Scientist: Our target is the bacillibactin transport regulator from Eubacteriales, or possibly one domain of it. The site is a mostly helical surface, and the binder is a nanobody.

The target sequence is: MQITPAYLSSLFKKCRDQNISNFITDVRIDAACQLLKNTALSLKIISTQVGYSNQYYFSACFKKKTGMTPSAYREQLS

The starting nanobody is: QVQLVETGGGLVQPGGSLRLSCTASGFTFSIFGMTWYRQAPGKQRELVAVISSDGSRTNYTDSVRGRFTISRDNTKNMVYLQMNSLKPEDTAVYYCNVIANSSWGQGTQVTVSS

Folding the sequences together gives this model.
Amino acid sequence: MQITPAYLSSLFKKCRDQNISNFITDVRIDAACQLLKNTALSLKIISTQVGYSNQYYFSACFKKKTGMTPSAYREQLS
Amino acid sequence: QVQLVETGGGLVQPGGSLRLSCTASGFTFSIFGMTWYRQAPGKQRELVAVISSDGSRTNYTDSVRGRFTISRDNTKNMVYLQMNSLKPEDTAVYYCNVIANSSWGQGTQVTVSS
């Protein structure tokens, strides 16, 4: 791929907005933690309610942000 | 169903201020973060601000940082956007949303014009 000025401009914009995208992910995971702690909802239902269409992807993102799987997180709290 | 009602838009001169309000219902408001987006004519909707569920953390896109303030009142199920030092490029329809929701309210028009 040849690097064009338009591509470079697009890349700089994405970098400037990356901080807020990480913040949104943190807020989604915070909601998931509250649901895991305070309800008996299944992981499938929790993942949907916090904005993930794929439970596997939700679990991967959750583990990346918290250091453990959603099920492990819930087990440690109960 | 998630329902979102935005109010507080209007016509204002450059340098002016507006406060937008959003009433949210159909979900447990205090668990979820809230967002403001805006969409100018011919442009894609863009994220403006985000606030955590308890209101303790906020973040902004660079073009509004220092001028806009997002806040929320969990007792009234409301989120707000205080917009100061408005510029013509802030002209857009403004939408609130809950994180995870793909449906939108009607929005509120903000027009900054001399």
């Amino acid at each position: 791929m040849q690097i064009t000025p338009a591509y470079l401009s697009s890349l700089f914009k994405k970098c400037r907005d990356q901080n807020i995208s990480n913040f949104i992910t943190d807020v989604r995971i915070d909601a998931a933690c509250q649901l895991l702690k305070n309800t008996a909802l299944s992981l499938k239902i929790i993942s949907t309610q916090v904005g993930y269409s794929n439970q596997y992807y939700f679990s991967a993102c959750f583990k990346k942000k918290t250091g453990m799987t959603p099920s492990a997180y819930r087990e440690q709290l109960s | 169903q998630v329902q979102l009602v935005e109010t507080g838009g209007g016509l204002v001169q450059p340098g002016g201020s507006l406060r937008l309000s959003c009433t949210a219902s159909g979900f447990t408001f205090s668990i979820f973060g809230m967002t403001w987006y805006r969409q100018a004519p011919g442009k894609q909707r863009e994220l403006v601000a985000v606030i955590s569920s308890d209101g303790s953390r906020t973040n902004y896109t660079d073009s509004v940082r220092g001028r806009f303030t997002i806040s929320r009142d969990n007792t009234k199920n409301m989120v707000y956007l205080q917009m100061n030092s408005l510029k013509p490029e802030d002209t857009a329809v403004y939408y609130c949303n809950v994180i995870a929701n793909s449906s939108w309210g009607q929005g509120t028009q903000v027009t900054v014009s001399s």

How do they meet?

Colleague: All structures and binding outcomes here are computed rather than measured. Numbering runs sequentially along each chain. In the binder's CDR1 loop, Ile31 rests against target Gln34 and Leu35, and Phe32 against target Ala31. In CDR2, Val50, Arg57 and Asn59 gather around target Phe23. In CDR3, Ile99 meets target Val27 and Arg28, while Ala100 meets the target's own Val50.

Scientist: If we swap in A100T, does the binder hold on any differently?

Colleague: Not really; predicted binding is about the same. Threonine keeps the contact with target Val50 and reaches Gly51, and the backbone of binder Ile99 gains a hydrogen bond to target Arg28. These additions bring no clear benefit, so alanine stays.

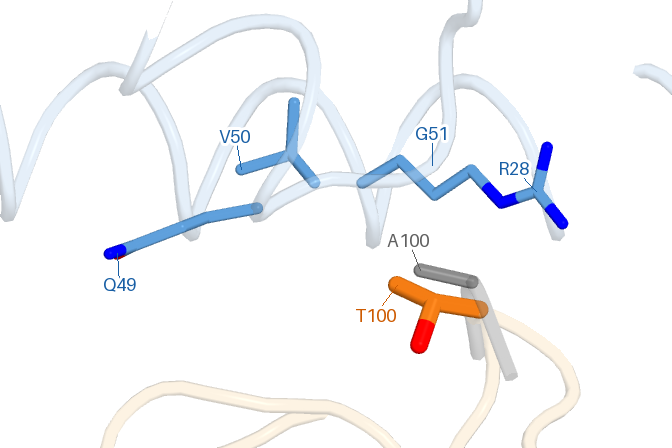
A100T beside target Arg28, Val50 and Gly51, with the old side chain gray, the new one orange and target residues blue. Only one of the repeated predictions is pictured each time, with dashes for its possible hydrogen bonds; the text goes by what most predictions agree on, which may be fewer bonds.

Scientist: Is F32W+I99D a gain or a loss for binding?

Colleague: A large predicted loss, with no reliable placement on the target. Tryptophan may crowd target Ala31, and aspartate puts a charge where isoleucine meets nonpolar target Val27. Either could be responsible.

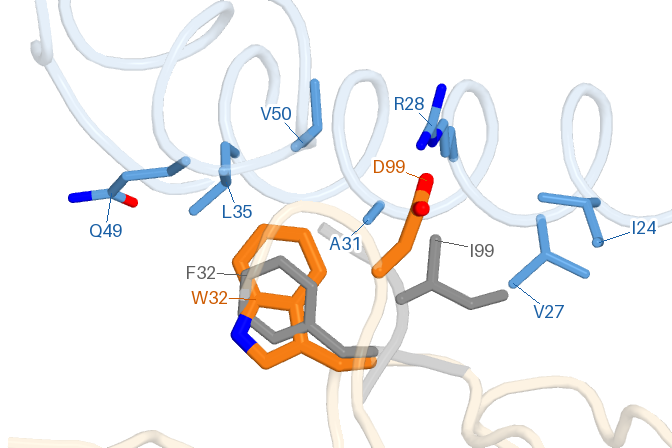
F32W+I99D overlaid on the earlier design's pose, near target Val27, Arg28 and Ala31.

Scientist: Is F32L+G33M+S52Y better, worse or the same as the starting design?

Colleague: Far worse, by prediction, and its position is uncertain. Binder Gly33 and Ser52 only graze target Val27, so larger residues may lack room, while leucine removes the ring beside target Ala31. This mutant cannot separate those effects.

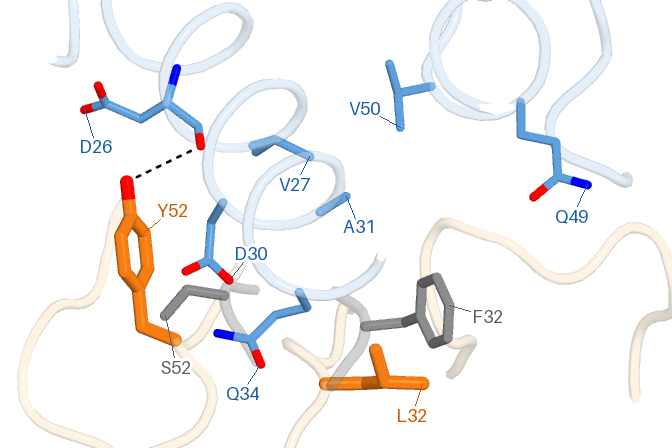
S52Y and F32L near target Asp26, Val27, Asp30 and Ala31.

Scientist: Does F32Y change the binder's hold?

Colleague: Not appreciably, in the model. Tyrosine keeps a ring against target Ala31 and adds a hydrogen bond to Gln49. That bond may only repay the cost of taking the hydroxyl out of water. Phenylalanine stays.

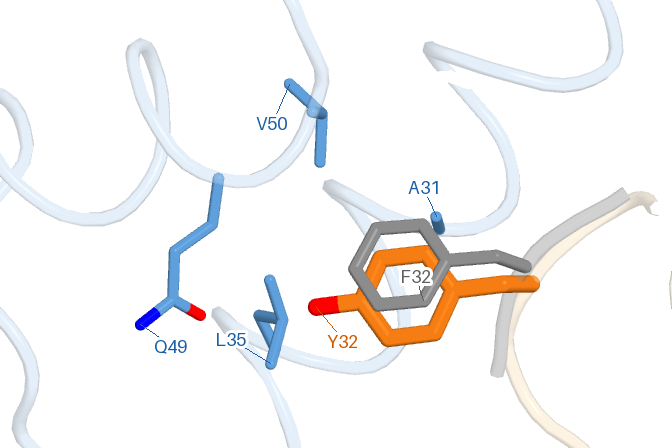
F32Y with target Ala31, Leu35, Gln49 and Val50.

Scientist: Would you call I99V a gain or a loss?

Colleague: A predicted gain, and this mutant becomes the current lead. Valine, one carbon smaller, touches target Val27 and Arg28 just as isoleucine does. It may fit more comfortably, but the contacts don't explain the improvement.

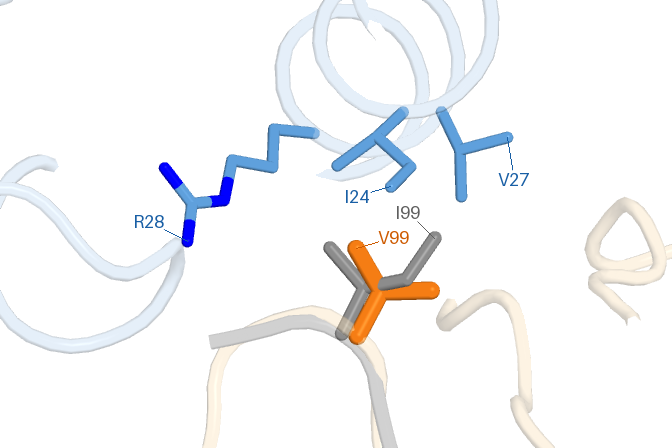
I99V beside target Ile24, Val27 and Arg28.

Scientist: How does R57D compare with the current lead?

Colleague: It is predicted to bind far worse. In the lead, binder Arg57 lies against target Phe23 and forms a salt bridge with Asp26, having paired with Asp30 at the start. The mutant has no dependable pose, plausibly because those acidic residues repel aspartate.

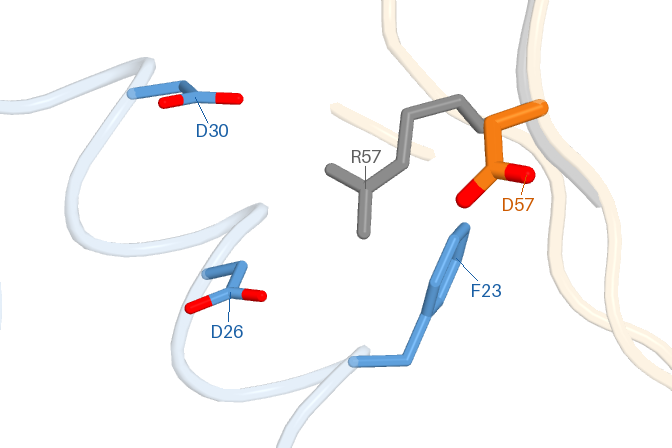
R57D overlaid on the earlier pose, with target Phe23, Asp26 and Asp30.

Scientist: With I31L+R57L, does the binder hold on differently?

Colleague: Yes, its modelled hold is far weaker, with no trustworthy placement. Leucine at binder position 57 cannot form the salt bridge to target Asp26, and at 31 it changes the branching against target Gln34 and Leu35. Both may matter.

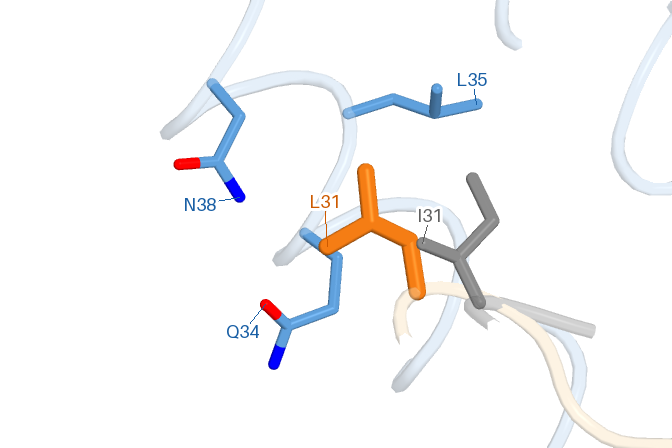
I31L beside target Gln34, Leu35 and Asn38.

Scientist: Is I31W+T58F+N59M a gain or a loss, in your view?

Colleague: A computed gain, and all three mutations enter the current lead. Trp31 keeps target Gln34 and Leu35 and extends to Asn38 and Thr39. Met59 touches target Asn19, Ile20 and Phe23, where the previous lead's asparagine meets only Phe23. Phe58, like threonine, hardly reaches that ring.

Broader packing probably outweighs two drawbacks: binder Phe32 loses a contact with target Val50, and framework Arg65 comes near the target's similarly charged Arg16. No single mutation can take the credit.

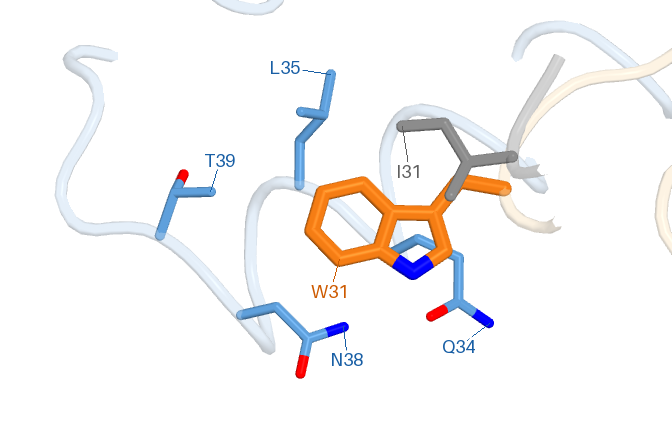
I31W with target Gln34, Leu35, Asn38 and Thr39.

Scientist: Is F32H+G33R+F58I better, worse or the same?

Colleague: Far worse in the prediction, which settles on no clear complex. Histidine brings polarity to target Ala31, and arginine adds bulk and charge near Val27. These seem likelier causes than replacing the lightly engaged binder Phe58, though none is isolated.

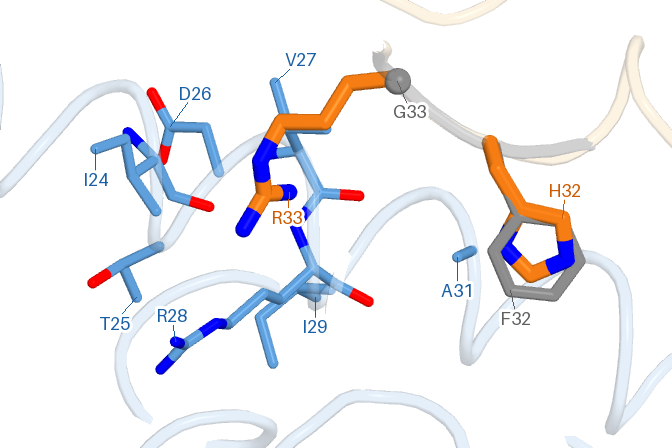
G33R and F32H overlaid on the earlier pose, near target Val27, Arg28 and Ala31.

Scientist: If we introduce W31L, does the hold change?

Colleague: Yes, it is expected to weaken greatly. Leucine keeps target Gln34 but gives up Leu35, Asn38 and Thr39. It apparently cannot cover this stretch of helix as a broad ring does.

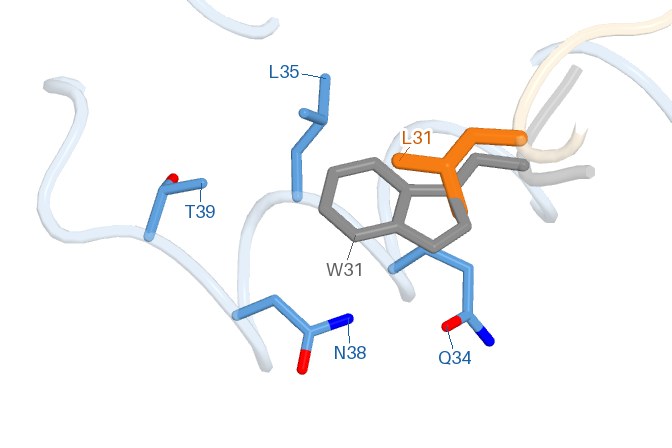
W31L beside target Gln34, Leu35, Asn38 and Thr39.

Scientist: Does W31L+M59N+V99I come out as a gain or a loss?

Colleague: A large computed loss, without a credible pose. It removes the ring along target Gln34 to Thr39 and restores the starting residues facing target Phe23 and Val27. W31L is harmful alone, so the share of the two reversions is unclear.

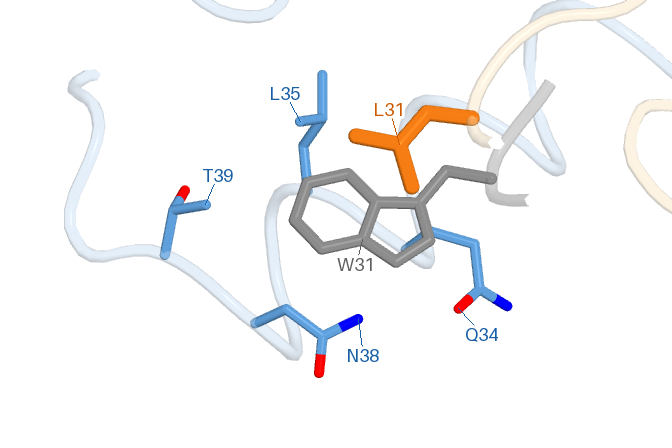
W31L in the triple mutant, with target Gln34, Leu35, Asn38 and Thr39.

Scientist: Where does I51K+V99K stand against the current lead?

Colleague: Far below it in predicted binding, with its placement unresolved. Binder Val99 sits against target Val27, and lysine there would bring positive charge near target Arg28. Binder Ile51 only brushes target Phe23, so replacing it may instead disturb the nanobody's own packing.

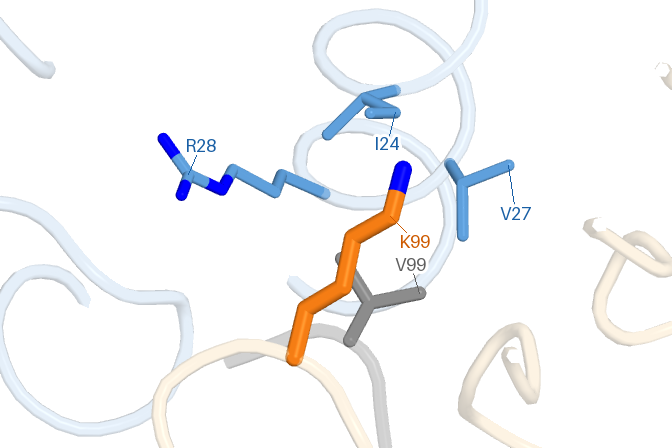
V99K overlaid on the earlier pose, beside target Ile24, Val27 and Arg28.

Scientist: Does swapping in W31Y+A100G alter the hold?

Colleague: Yes, it is predicted to hold on better, and both mutations join the current lead. Tyr31 loses target Thr39 but keeps Gln34, Leu35 and Asn38, adding a hydrogen bond to Asn38. Gly100 trades alanine's packing against target Val50 for glancing contacts with Arg28 and Thr48 through Gly51. The benefit could come from the new bond, a more flexible CDR3, or both.

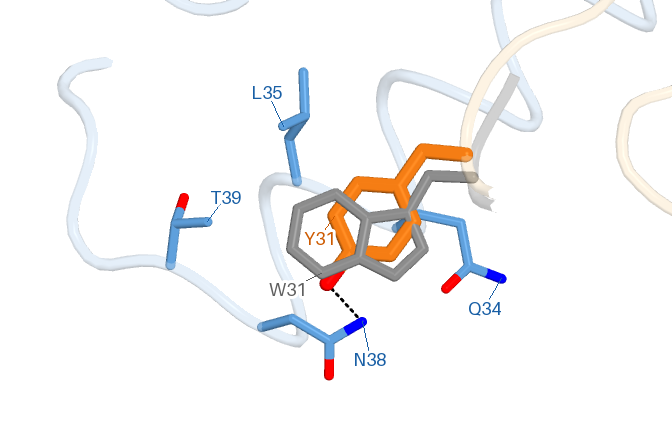
W31Y with target Gln34, Leu35, Asn38 and Thr39.

Scientist: Is F32L on its own a gain or a loss?

Colleague: A large modelled loss. Phenylalanine sits against target Ala31, whereas leucine only skims Ala31, Leu35 and Gln49. Binder Thr28 picks up target Leu35, but Tyr31 loses its hydrogen bond to target Asn38. That suggests the Phe32 ring helps position its neighbour.

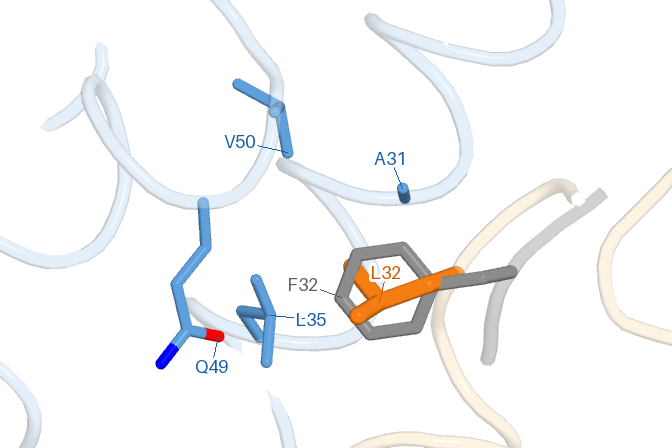
F32L near target Ala31, Leu35, Gln49 and Val50.

Scientist: And G33L: better, worse or the same?

Colleague: Far worse by prediction, with no convincing bound arrangement. Glycine scarcely touches target Val27, but that need not mean there is space to fill. Leucine may clash there or distort the loop's backbone.

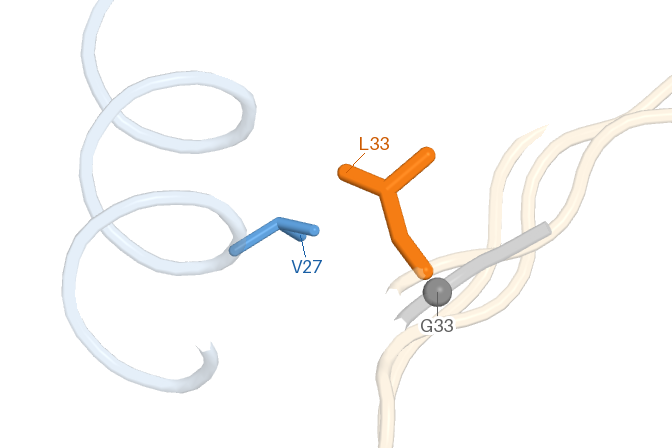
G33L beside target Val27.

Scientist: Would the binder hold on differently with Y31R+F58L?

Colleague: Yes, its predicted hold drops sharply, and no reliable pose emerges. Arginine replaces the ring lying along target Gln34, Leu35 and Asn38 with a flexible, charged chain. That is the likelier cause, since binder Phe58 makes little contact, but F58L may contribute.

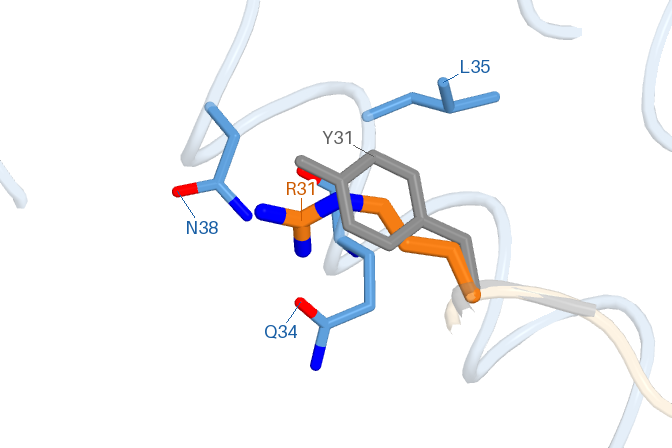
Y31R overlaid on the earlier pose, with target Gln34, Leu35 and Asn38.

Scientist: Would you count Y31L as a gain or a loss?

Colleague: A large predicted loss. Leucine retains only target Gln34, losing Leu35 and both the packing and the hydrogen bond at Asn38. As with W31L, being hydrophobic seems insufficient without a ring's reach.

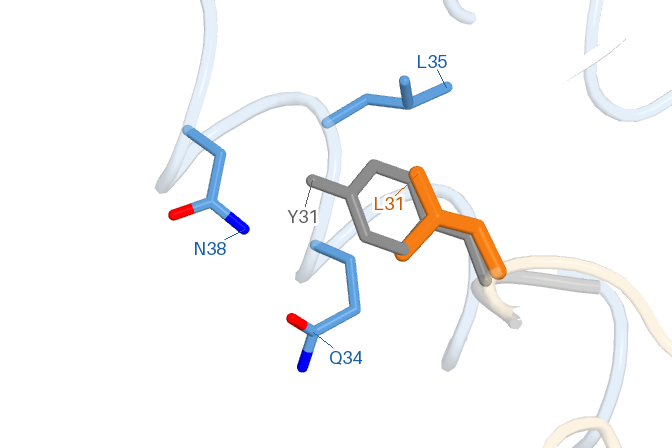
Y31L beside target Gln34, Leu35 and Asn38.

Scientist: Is V99F+G100S better than the current lead, worse or level with it?

Colleague: Worse, in the model. Phe99 keeps target Val27 and Arg28 and adds Ile24, and binder Phe32 regains target Val50. Of glycine's light contacts, Ser100 keeps only target Gly51. The contacts don't readily explain the decline, though crowding or reduced loop flexibility might.

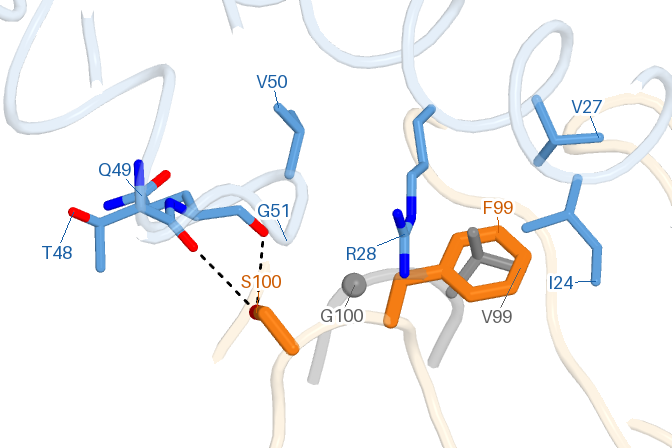
V99F+G100S near target Ile24, Val27, Arg28 and Gly51.

Scientist: If we put in F32I, is the hold any different?

Colleague: Yes, it is computed to be far weaker. Isoleucine hardly reaches target Ala31, and binder Tyr31 loses both its contact with target Leu35 and its hydrogen bond to Asn38. Again, removing this ring appears to unsettle the one next door.

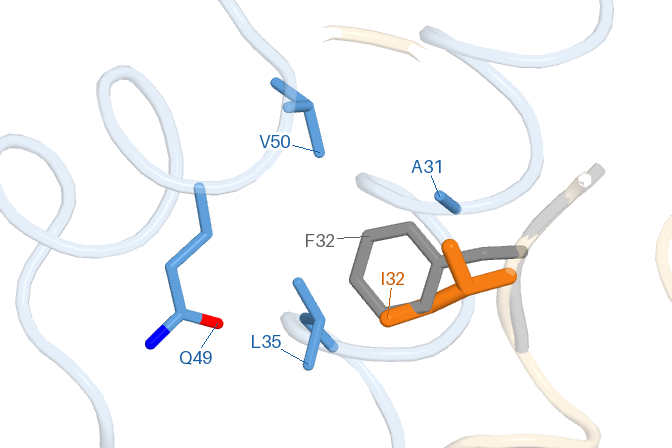
F32I with target Ala31, Leu35, Gln49 and Val50.

Scientist: Which design is best overall?

Colleague: The one carrying I31Y+T58F+N59M+I99V+A100G relative to the start. It is predicted to bind far better than the starting nanobody, and its interface is modelled with confidence.

Its sequence is: QVQLVETGGGLVQPGGSLRLSCTASGFTFSYFGMTWYRQAPGKQRELVAVISSDGSRFMYTDSVRGRFTISRDNTKNMVYLQMNSLKPEDTAVYYCNVVGNSSWGQGTQVTVSS

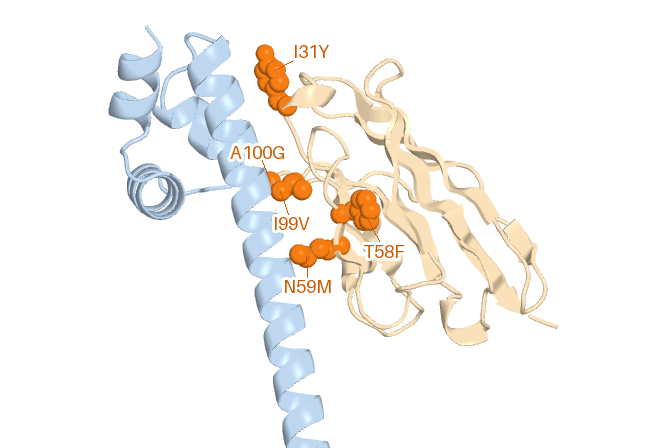
The whole final complex, with the target pale blue, the binder pale orange and side chains that differ from the start as orange spheres.

Scientist: So what does this target want from a binder?

Colleague: The predictions favor two neighbouring aromatic residues in CDR1. At binder position 31, tyrosine or tryptophan spans target Gln34, Leu35 and Asn38, with tyrosine adding a hydrogen bond. At 32, phenylalanine or tyrosine covers target Ala31. Glycine is favored at 33.

In CDR2, they favor nonpolar packing around target Phe23, supplied in the best design by binder Val50, Met59 and the long side chain of Arg57. That arginine pairs with a target aspartate in earlier models but not the final one, so its value may go beyond charge. In the final model, framework Asp62 forms a salt bridge with target Arg16, perhaps offsetting nearby binder Arg65. In CDR3, they favor compact valine at 99 against target Val27 and Arg28, with a small residue at 100. Support for binder Phe58, Met59 and Gly100 comes only from combined mutations.

The predictions argue against leucine at binder position 31, leucine or isoleucine at 32, bulk at 33 and aspartate at 57. Charge at 31 or 99 also looks unfavorable, though it appears only alongside other mutations. Extra contacts alone do not ensure better predicted binding: the shape of the side chain making them seems to matter as much.